# Designing a minibinder for a CENP-V/GFA domain-containing protein

Target, a CENP-V/GFA domain-containing protein from Embryophyta: MDSELVLHTGGCHCKRVRWQVYAPSSIVAWDCNCSDCSMRRNTHFIVPSERFELLGDSKEFITTYTFGTHTAKHTFCKVCGITSFYIPRSNPDGIAVTLRCVDPGTLTHVEIKCFDGQNWEGSYEQTGIASCSKTTDEDSK

Starting binder: GLSYEEREYLRFKELIFEVLEELRESEEFEDVSDEEYENFRKEIERFFDEKAEELLKYGSDNQKKAELLLKYAKERGYESLGNKLFAAFFFQ

Predicted complex (target, then binder):
């Protein structure tokens, strides 16, 4: 349930945006595979913003996109284009942390819940940060 | 004064109705008549009244609140519209 919080680090591909986040080592991540929301295809988990901290001068490399109600703040690295975190509409006081942008080694178990626009397709478990595919950890990197 | 739980309940309710109004103008709702929309909106209003105690218990856990909303909408015969509301709220 409430596992001890563990320090995780991560960021964008070019590493200009770097952050740290406190979260359990076993988490639930969310994915949407429906046609209209899948363009962003951001598998993520949400933490309270007080558990998340941008490191160094990361803020200088963040560009923000908003639309609709302008509640969600879709952030990405202005150099490499990666959204390693964003501020979700569902939790405006939280941070959606992109699962695959977390550095390997600190997440030990991930349950991914996938929504396809009509049903929950069922949860599946992923041990470590290997892949959401059916390939083994060795093949998915 | 409102308690923390009451403030979080009202914030969630406000967000849901903002999303619902945005959807009204979207392609997702292009085939939804005014009558259908108003009936669905009334069901969402009913959700907040009927499930207020459960929603208060969830505090700031909007994932659990949204899952409860989706379940309620499906039980009331609004699976398609409920799915669209859930996706627009939760995955943006």
């Amino acid at each position: 349930m409430d596992s001890e919080l563990v320090l995780h680090t991560g960021g964008c591909h070019c590493k200009r945006v770097r952050w740290q986040v406190y979260a359990p080592s076993s988490i639930v991540a969310w994915d949407c595979n429906c046609s209209d929301c899948s363009m962003r295809r951001n598998t993520h988990f949400i933490v309270p913003s007080e558990r998340f901290e941008l490191l160094g001068d990361s803020k200088e490399f963040i560009t923000t996109y908003t639309f609709g109600t302008h509640t969600a703040k879709h952030t990405f690295c202005k150099v490499c284009g990666i959204t390693s975190f964003y501020i979700p509409r569902s939790n405006p006081d939280g941070i959606a942390v992109t699962l695959r942008c977390v550095d390997p080694g600190t997440l030990t178990h991930v349950e991914i819940k996938c929504f396809d626009g009509q049903n929950w397709e069922g949860s599946y478990e992923q041990t470590g940060i290997a892949s959401c595919s059916k390939t083994t950890d060795e093949d998915s990197k | 004064g409102l308690s923390y739980e009451e403030r979080e309940y009202l914030r969630f309710k406000e967000l849901i109705f903002e999303v619902l109004e945005e959807l009204r103008e979207s392609e997702e709702f292009e085939d939804v008549s005014d009558e259908e929309y108003e009936n669905f909106r009334k069901e969402i209003e009913r959700f907040f009244d009927e499930k207020a105690e459960e929603l208060l218990k969830y505090g700031s856990d909007n994932q659990k609140k949204a899952e409860l909303l989706l379940k309620y909408a499906k039980e009331r015969g609004y699976e398609s519209l409920g799915n669209k509301l859930f996706a627009a709220f939760f995955f943006q």

All structures and binding outcomes here are computed predictions, with no affinity measurements behind them.

## Helix 1 and the C-terminal end

The first design combines p.Glu18His, p.Phe86Ser and p.Phe91Lys. Binder Glu18 grazes target Thr69 and Thr71, while both phenylalanines lie against target Phe115 and Trp120, with Phe91 also reaching Trp30, Asp31, Cys32 and Cys37. With these substitutions, predicted affinity falls sharply. No reliable complex emerges. Putting polar groups on an aromatic surface is probably costly, though the three effects cannot be separated.

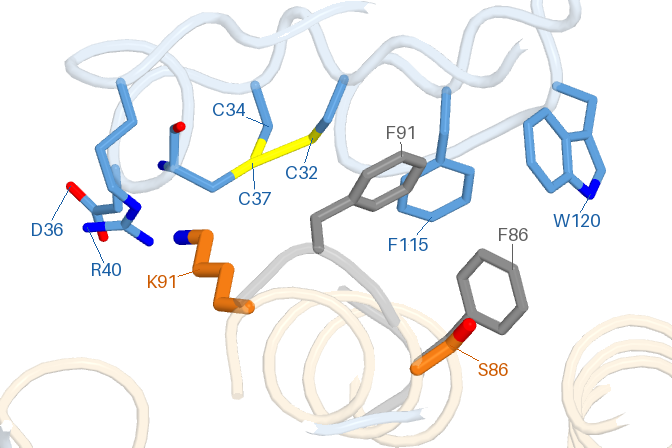
Substitutions p.Phe91Lys and p.Phe86Ser overlaid on the parent pose near target Cys32, Phe115 and Trp120, with old side chains gray, new ones orange and target residues blue. Each close-up shows one of several predicted models, with close polar atoms joined by dashes; the discussion ignores those that don't recur across predictions.

Binder Phe89 rests on target Ser90. Should p.Phe89Met be made, recognition is expected to deteriorate. The binder finds no dependable placement, suggesting that a rigid ring supports this contact better than a flexible chain.

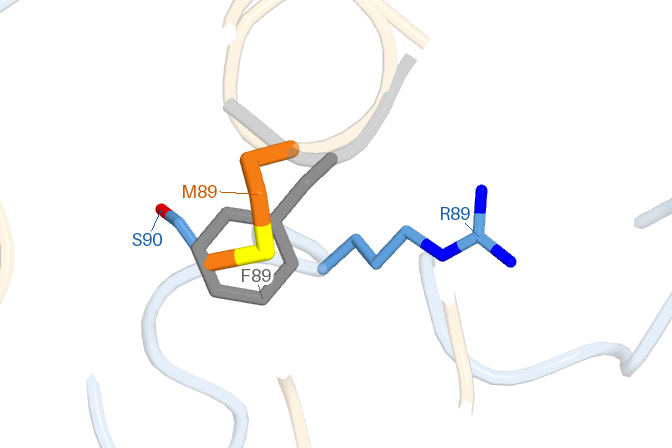
Substitution p.Phe89Met beside target Arg89 and Ser90.

Next, p.Glu22Ser replaces a glutamate that lies along target Gly68 and Thr69 and forms a salt bridge with Arg89. The model indicates impaired binding. The pose becomes uncertain, perhaps because serine is too short to reach this loop.

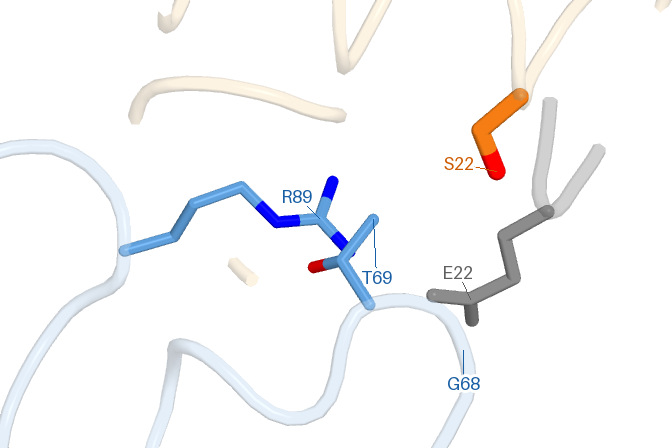
Substitution p.Glu22Ser near target Gly68, Thr69 and Arg89.

The binder's terminal Gln92 touches target Phe67 and hydrogen-bonds to Arg89 through backbone and side chain. With p.Gln92Gly introduced, predicted affinity drops. No convincing arrangement remains; glycine presumably sacrifices the side-chain contacts and loosens the terminus.

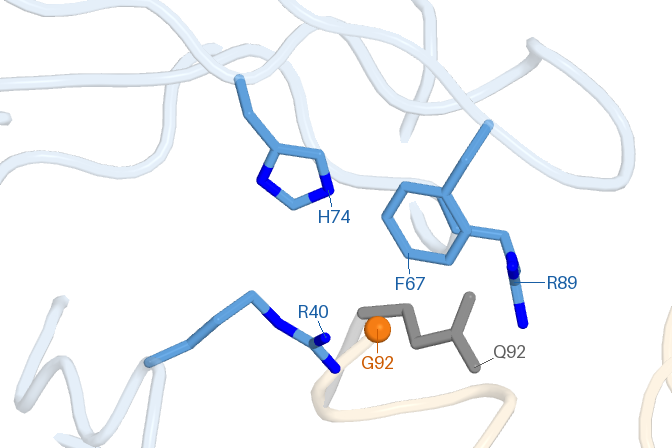
Substitution p.Gln92Gly near target Phe67, His74 and Arg89.

Should p.Phe86Leu alone replace the ring lying against target Phe115 and Trp120, recognition is predicted to weaken. Docking is again unresolved, so hydrophobicity seems insufficient without an aromatic face. The parent sequence is still the starting one.

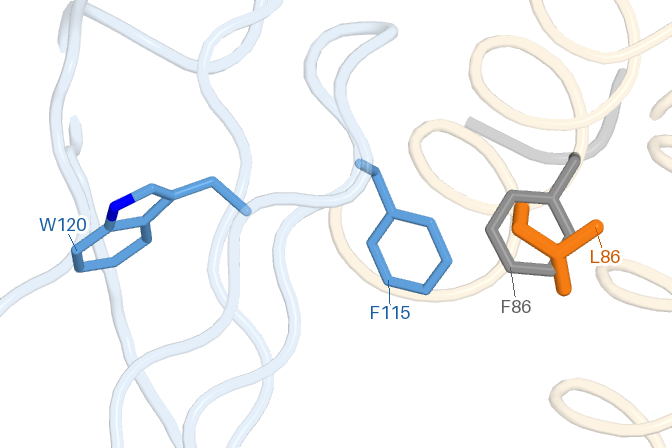
Substitution p.Phe86Leu beside target Phe115 and Trp120.

Binder Phe90 contacts target Trp30. For p.Phe90Met, the model gives greatly improved binding, and this becomes the parent sequence. Methionine keeps the Trp30 contact, while binder Ser60 and Gln63 gain hydrogen bonds to target Asn91 and Ser90 respectively, and binder Glu67 pairs with target Lys113. The slimmer side chain may let helix 3 settle against the target.

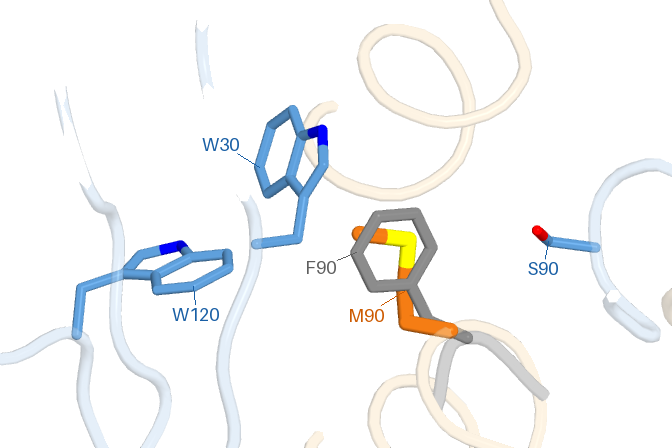
Substitution p.Phe90Met near target Trp30, Ser90 and Trp120.

In helix 1, Leu15 leans on target Pro92. With p.Leu15Val introduced, computed affinity falls steeply. Valine touches target Arg89 instead, and although bonds form near target Gly117 and Asn119, the recently gained Ser60 and Gln63 hydrogen bonds disappear. Leucine's shape may help set the binder's angle.

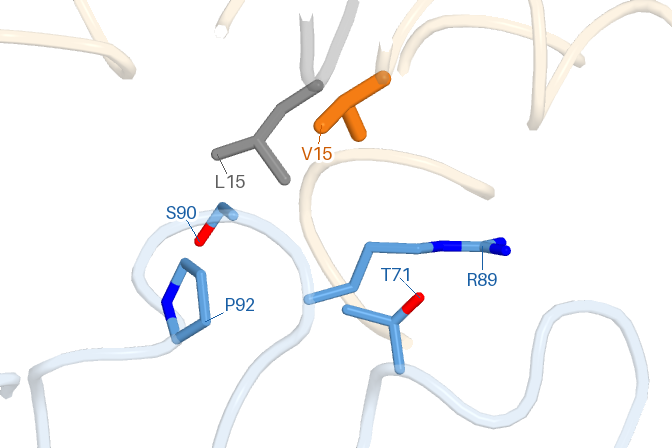
Substitution p.Leu15Val near target Arg89, Ser90 and Pro92.

## Helices 3 and 4 and their surroundings

One design joins p.Val19Ala, p.Leu56Glu and p.Lys74Leu. Binder Val19 touches target Arg89, Leu56 has no lasting partner, and Lys74 bonds to the backbone of target Gln118. Recognition is expected to improve, and all three enter the parent sequence. Ala19 retains Arg89, Glu56 stays off the interface, and Leu74 meets target Thr127. Binder Leu70 gains target Ile129 and Glu18 bonds to target Thr71, while some contacts elsewhere lapse. Extra nonpolar packing by helix 3 could explain the gain, but no substitution can be credited individually.

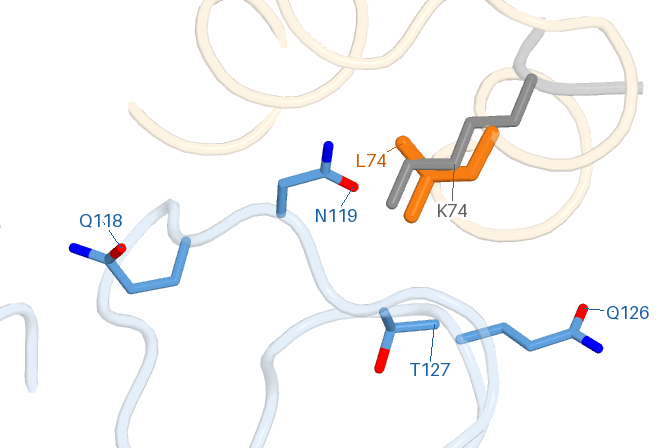
Substitution p.Lys74Leu near target Gln118, Asn119 and Thr127.

Binder Gln92 now contacts target Phe67, His74 and Arg89. The model's verdict on p.Gln92Arg is impaired binding. Arginine keeps Phe67 and His74 but loses the Arg89 hydrogen bond, plausibly because a positive side chain makes a poor partner for another.

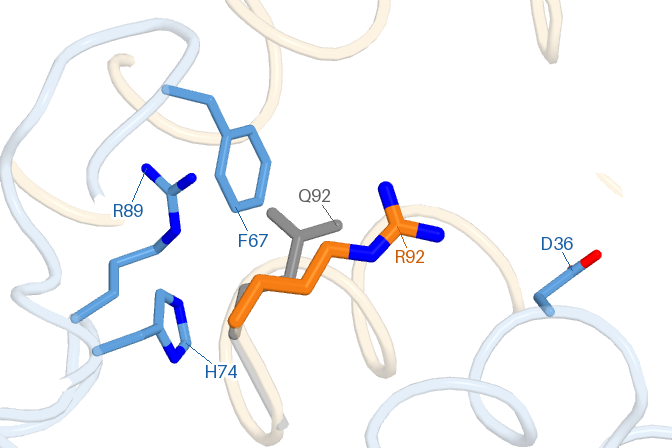
Substitution p.Gln92Arg near target Phe67, His74 and Arg89.

Another design combines p.Leu74Thr, p.Asn83Tyr and p.Phe86Leu. Leu74 touches target Thr127, Asn83 sits on target Phe115 and Gly117, and Phe86 spans target Trp30, Phe115 and Ile129. With these introduced, predicted affinity plunges. Tyr83 engages target Phe115 and Asp116, but Thr74 and Leu86 make no sustained contact. Lost packing is the likely cause, consistent with the earlier result for Leu86 alone, though its share here is unknown.

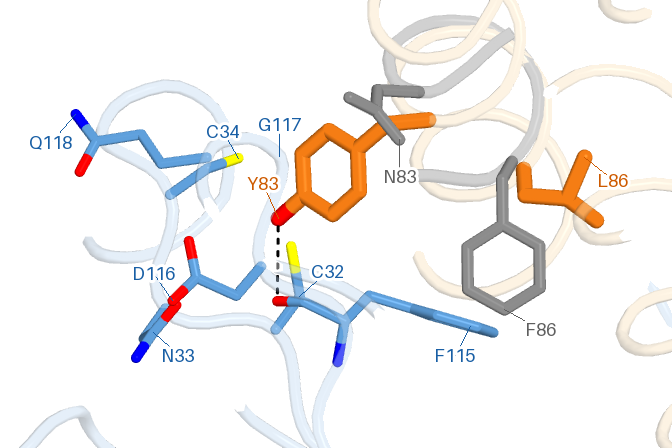
Substitutions p.Asn83Tyr and p.Phe86Leu near target Phe115, Asp116 and Gly117.

Binder Glu67 lies on target Trp30 and pairs with Lys113. Should p.Glu67Gln be made, recognition is predicted to deteriorate. Glutamine keeps Trp30 and touches target Ile129, but the salt bridge goes. Since the two residues are similar in size, the charge probably matters.

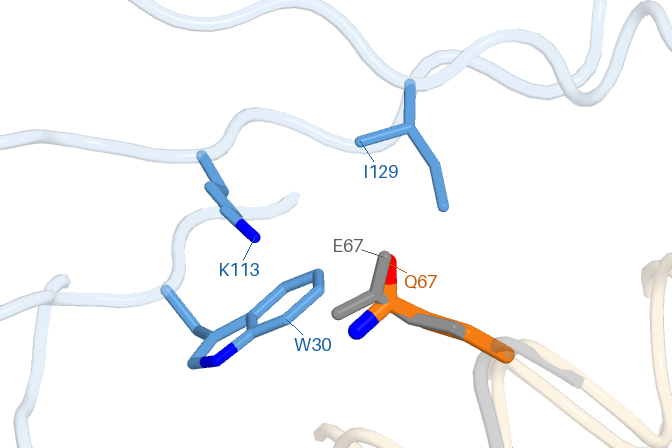
Substitution p.Glu67Gln near target Trp30, Lys113 and Ile129.

## The target loops around Thr69 and Arg89

Binder Glu18 touches target Thr69 and hydrogen-bonds to Thr71. For p.Glu18Asp, modelled binding is essentially unaltered, and the parent sequence stays. Aspartate only brushes target Thr69 and Arg89, while binder Arg11 gains a salt bridge to target Asp93. Either the Thr71 bond contributes little or new contacts offset its loss.

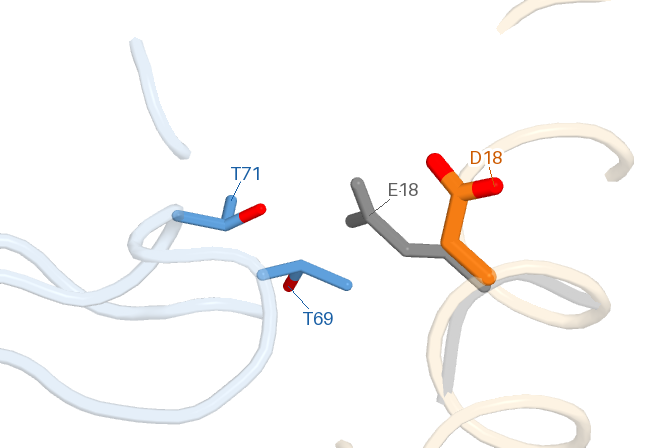
Substitution p.Glu18Asp beside target Thr69 and Thr71.

Binder Ala88 bonds through its backbone to target Arg89. With p.Ala88Trp introduced, predicted affinity declines. The indole reaches target Phe67, but positions 19, 88 and 92 lose their Arg89 contacts, suggesting that the bulk disturbs the fit around that arginine.

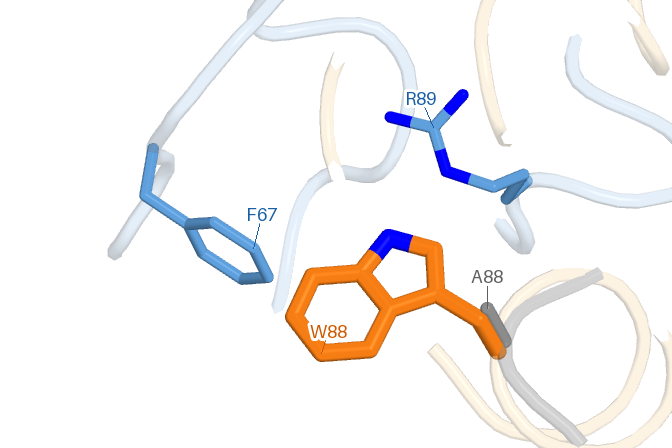
Substitution p.Ala88Trp beside target Phe67 and Arg89.

Should p.Leu15Met replace the leucine on target Pro92, recognition is expected to deteriorate severely. Methionine still touches Pro92, though binder Ser60 loses its bond to target Asn91, as it did with valine. The contacts hardly explain so large a penalty; leucine's particular shape may be what counts.

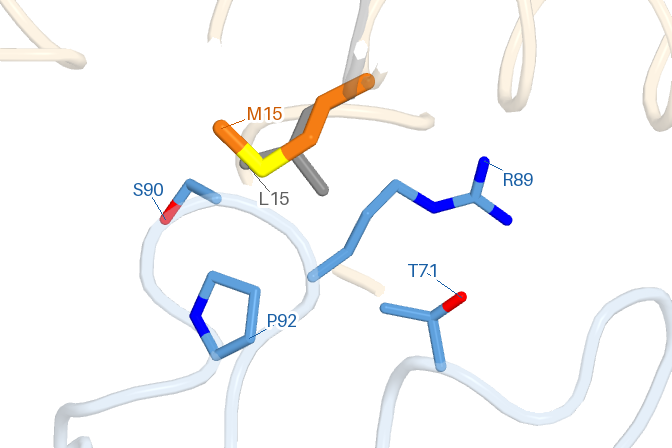
Substitution p.Leu15Met near target Arg89, Ser90 and Pro92.

## Around target Trp30

Binder Phe91 nestles among target Trp30, Asp31, Cys32, His44 and Phe115. The model reports impaired binding for p.Phe91Tyr. Tyrosine keeps these neighbors, adds Cys37 and bonds to the Asp31 backbone, so the contacts do not explain the decline. Burying a hydroxyl may cost more than its bond repays.

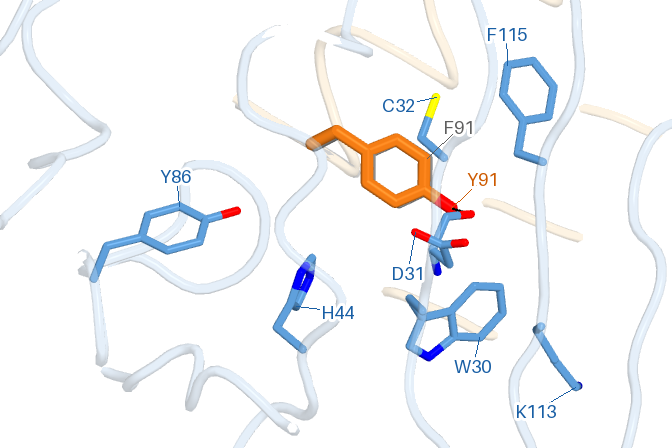
Substitution p.Phe91Tyr among target Trp30, Asp31, Cys32, His44 and Phe115.

The reversion p.Met90Phe changes the binder's methionine on target Trp30. With it introduced, computed affinity falls sharply. Phenylalanine still touches Trp30, but the hydrogen bonds from binder Ser60 and Gln63 to target Ser90 and Asn91 vanish. This mirrors the forward substitution and supports the idea that the ring hinders the seating of helix 3.

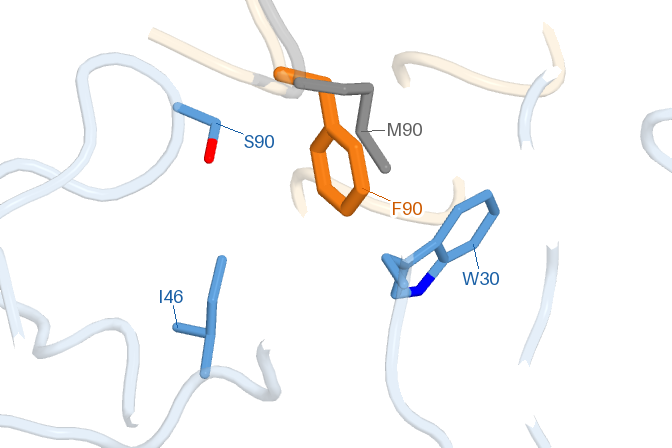
Substitution p.Met90Phe near target Trp30, Ile46 and Ser90.

## The loops bearing target Phe67 and Ser90

Binder Glu22 still lies along target Gly68 and Thr69, paired with Arg89. Should p.Glu22Tyr be made, recognition is predicted to improve, and the parent sequence takes it up. Tyrosine gives up the salt bridge and covers target Phe67 and Gly68. Taken with the serine result, this suggests that reach and packing surface matter more here than negative charge.

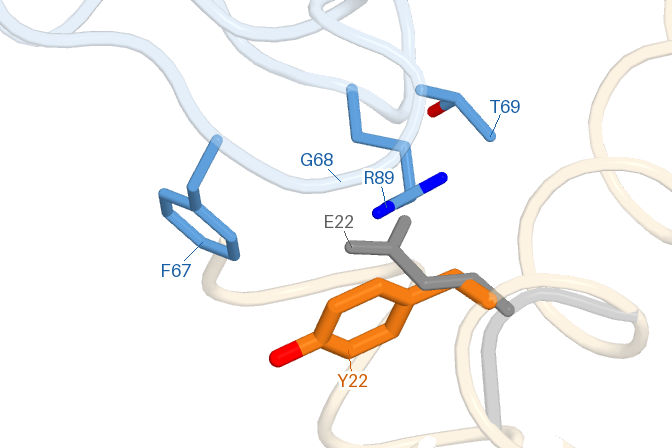
Substitution p.Glu22Tyr near target Phe67, Gly68, Thr69 and Arg89.

Binder Asn62 hydrogen-bonds to the backbone of target Ser90. For p.Asn62Ser, the model gives badly impaired binding. Serine keeps that bond and adds one to target Asn91, but binder Gln63, Glu67 and Leu70 lose target Ser90, Ile129 and Phe115 respectively. The shorter side chain may pull helix 3 out of position.

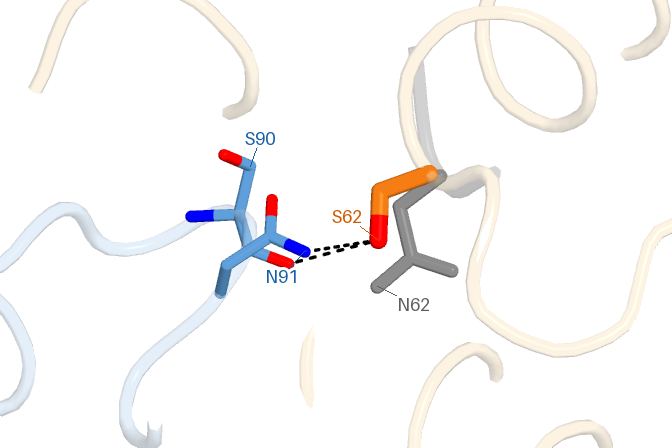
Substitution p.Asn62Ser beside target Ser90 and Asn91.

The substitutions p.Ala19Leu, p.Tyr22Lys and p.Leu70Phe come together. Ala19 touches target Arg89, Tyr22 covers target Phe67 and Gly68, and Leu70 meets target Phe115 and Thr127. With all three introduced, predicted affinity collapses. No trustworthy complex forms. Crowding at positions 19 and 70, or a positive charge near target Arg89, could each contribute.

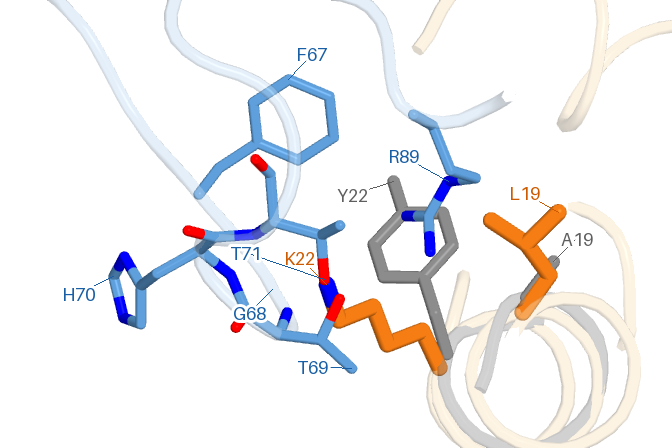
Substitutions p.Tyr22Lys and p.Ala19Leu overlaid on the parent pose near target Phe67, Gly68 and Arg89.

## What the target wants

The best design carries p.Val19Ala, p.Glu22Tyr, p.Leu56Glu, p.Lys74Leu and p.Phe90Met. It is predicted to bind far better than the starting binder, with a confidently modelled interface.

Its sequence: GLSYEEREYLRFKELIFEALEYLRESEEFEDVSDEEYENFRKEIERFFDEKAEELEKYGSDNQKKAELLLKYALERGYESLGNKLFAAFMFQ

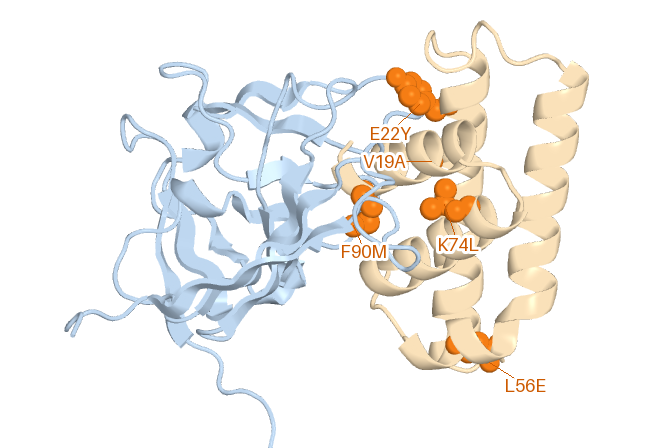
The final complex, with the target pale blue, the binder pale orange and side chains that differ from the start as orange spheres.

The predictions favor a hydrophobic center over target Trp30 and Phe115, with phenylalanine at binder positions 86 and 91 and flexible methionine at 90. On helix 3 they favor Asn62 and an accompanying Gln63 bonding to the target's Ser90 loop, and negative Glu67 facing target Lys113. Binder Leu70 and Leu74 extend the packing to target Thr127, though neither was tested alone.

Along the target's loops, the preferred binder residues are Leu15 on Pro92, Tyr22 on Phe67 and Gly68, Phe89 on Ser90, and Gln92 bonding to Arg89, with Ala88 kept small. Position 18 tolerates either acidic residue.

The predictions argue against trimming or adding polarity to the phenylalanines at 86 and 91, restoring the ring at 90, neutralizing Glu67, or bringing positive charge near target Arg89. An extra hydrogen bond does not by itself make a better design: Tyr91 and Ser62 each add one, yet both lower predicted affinity.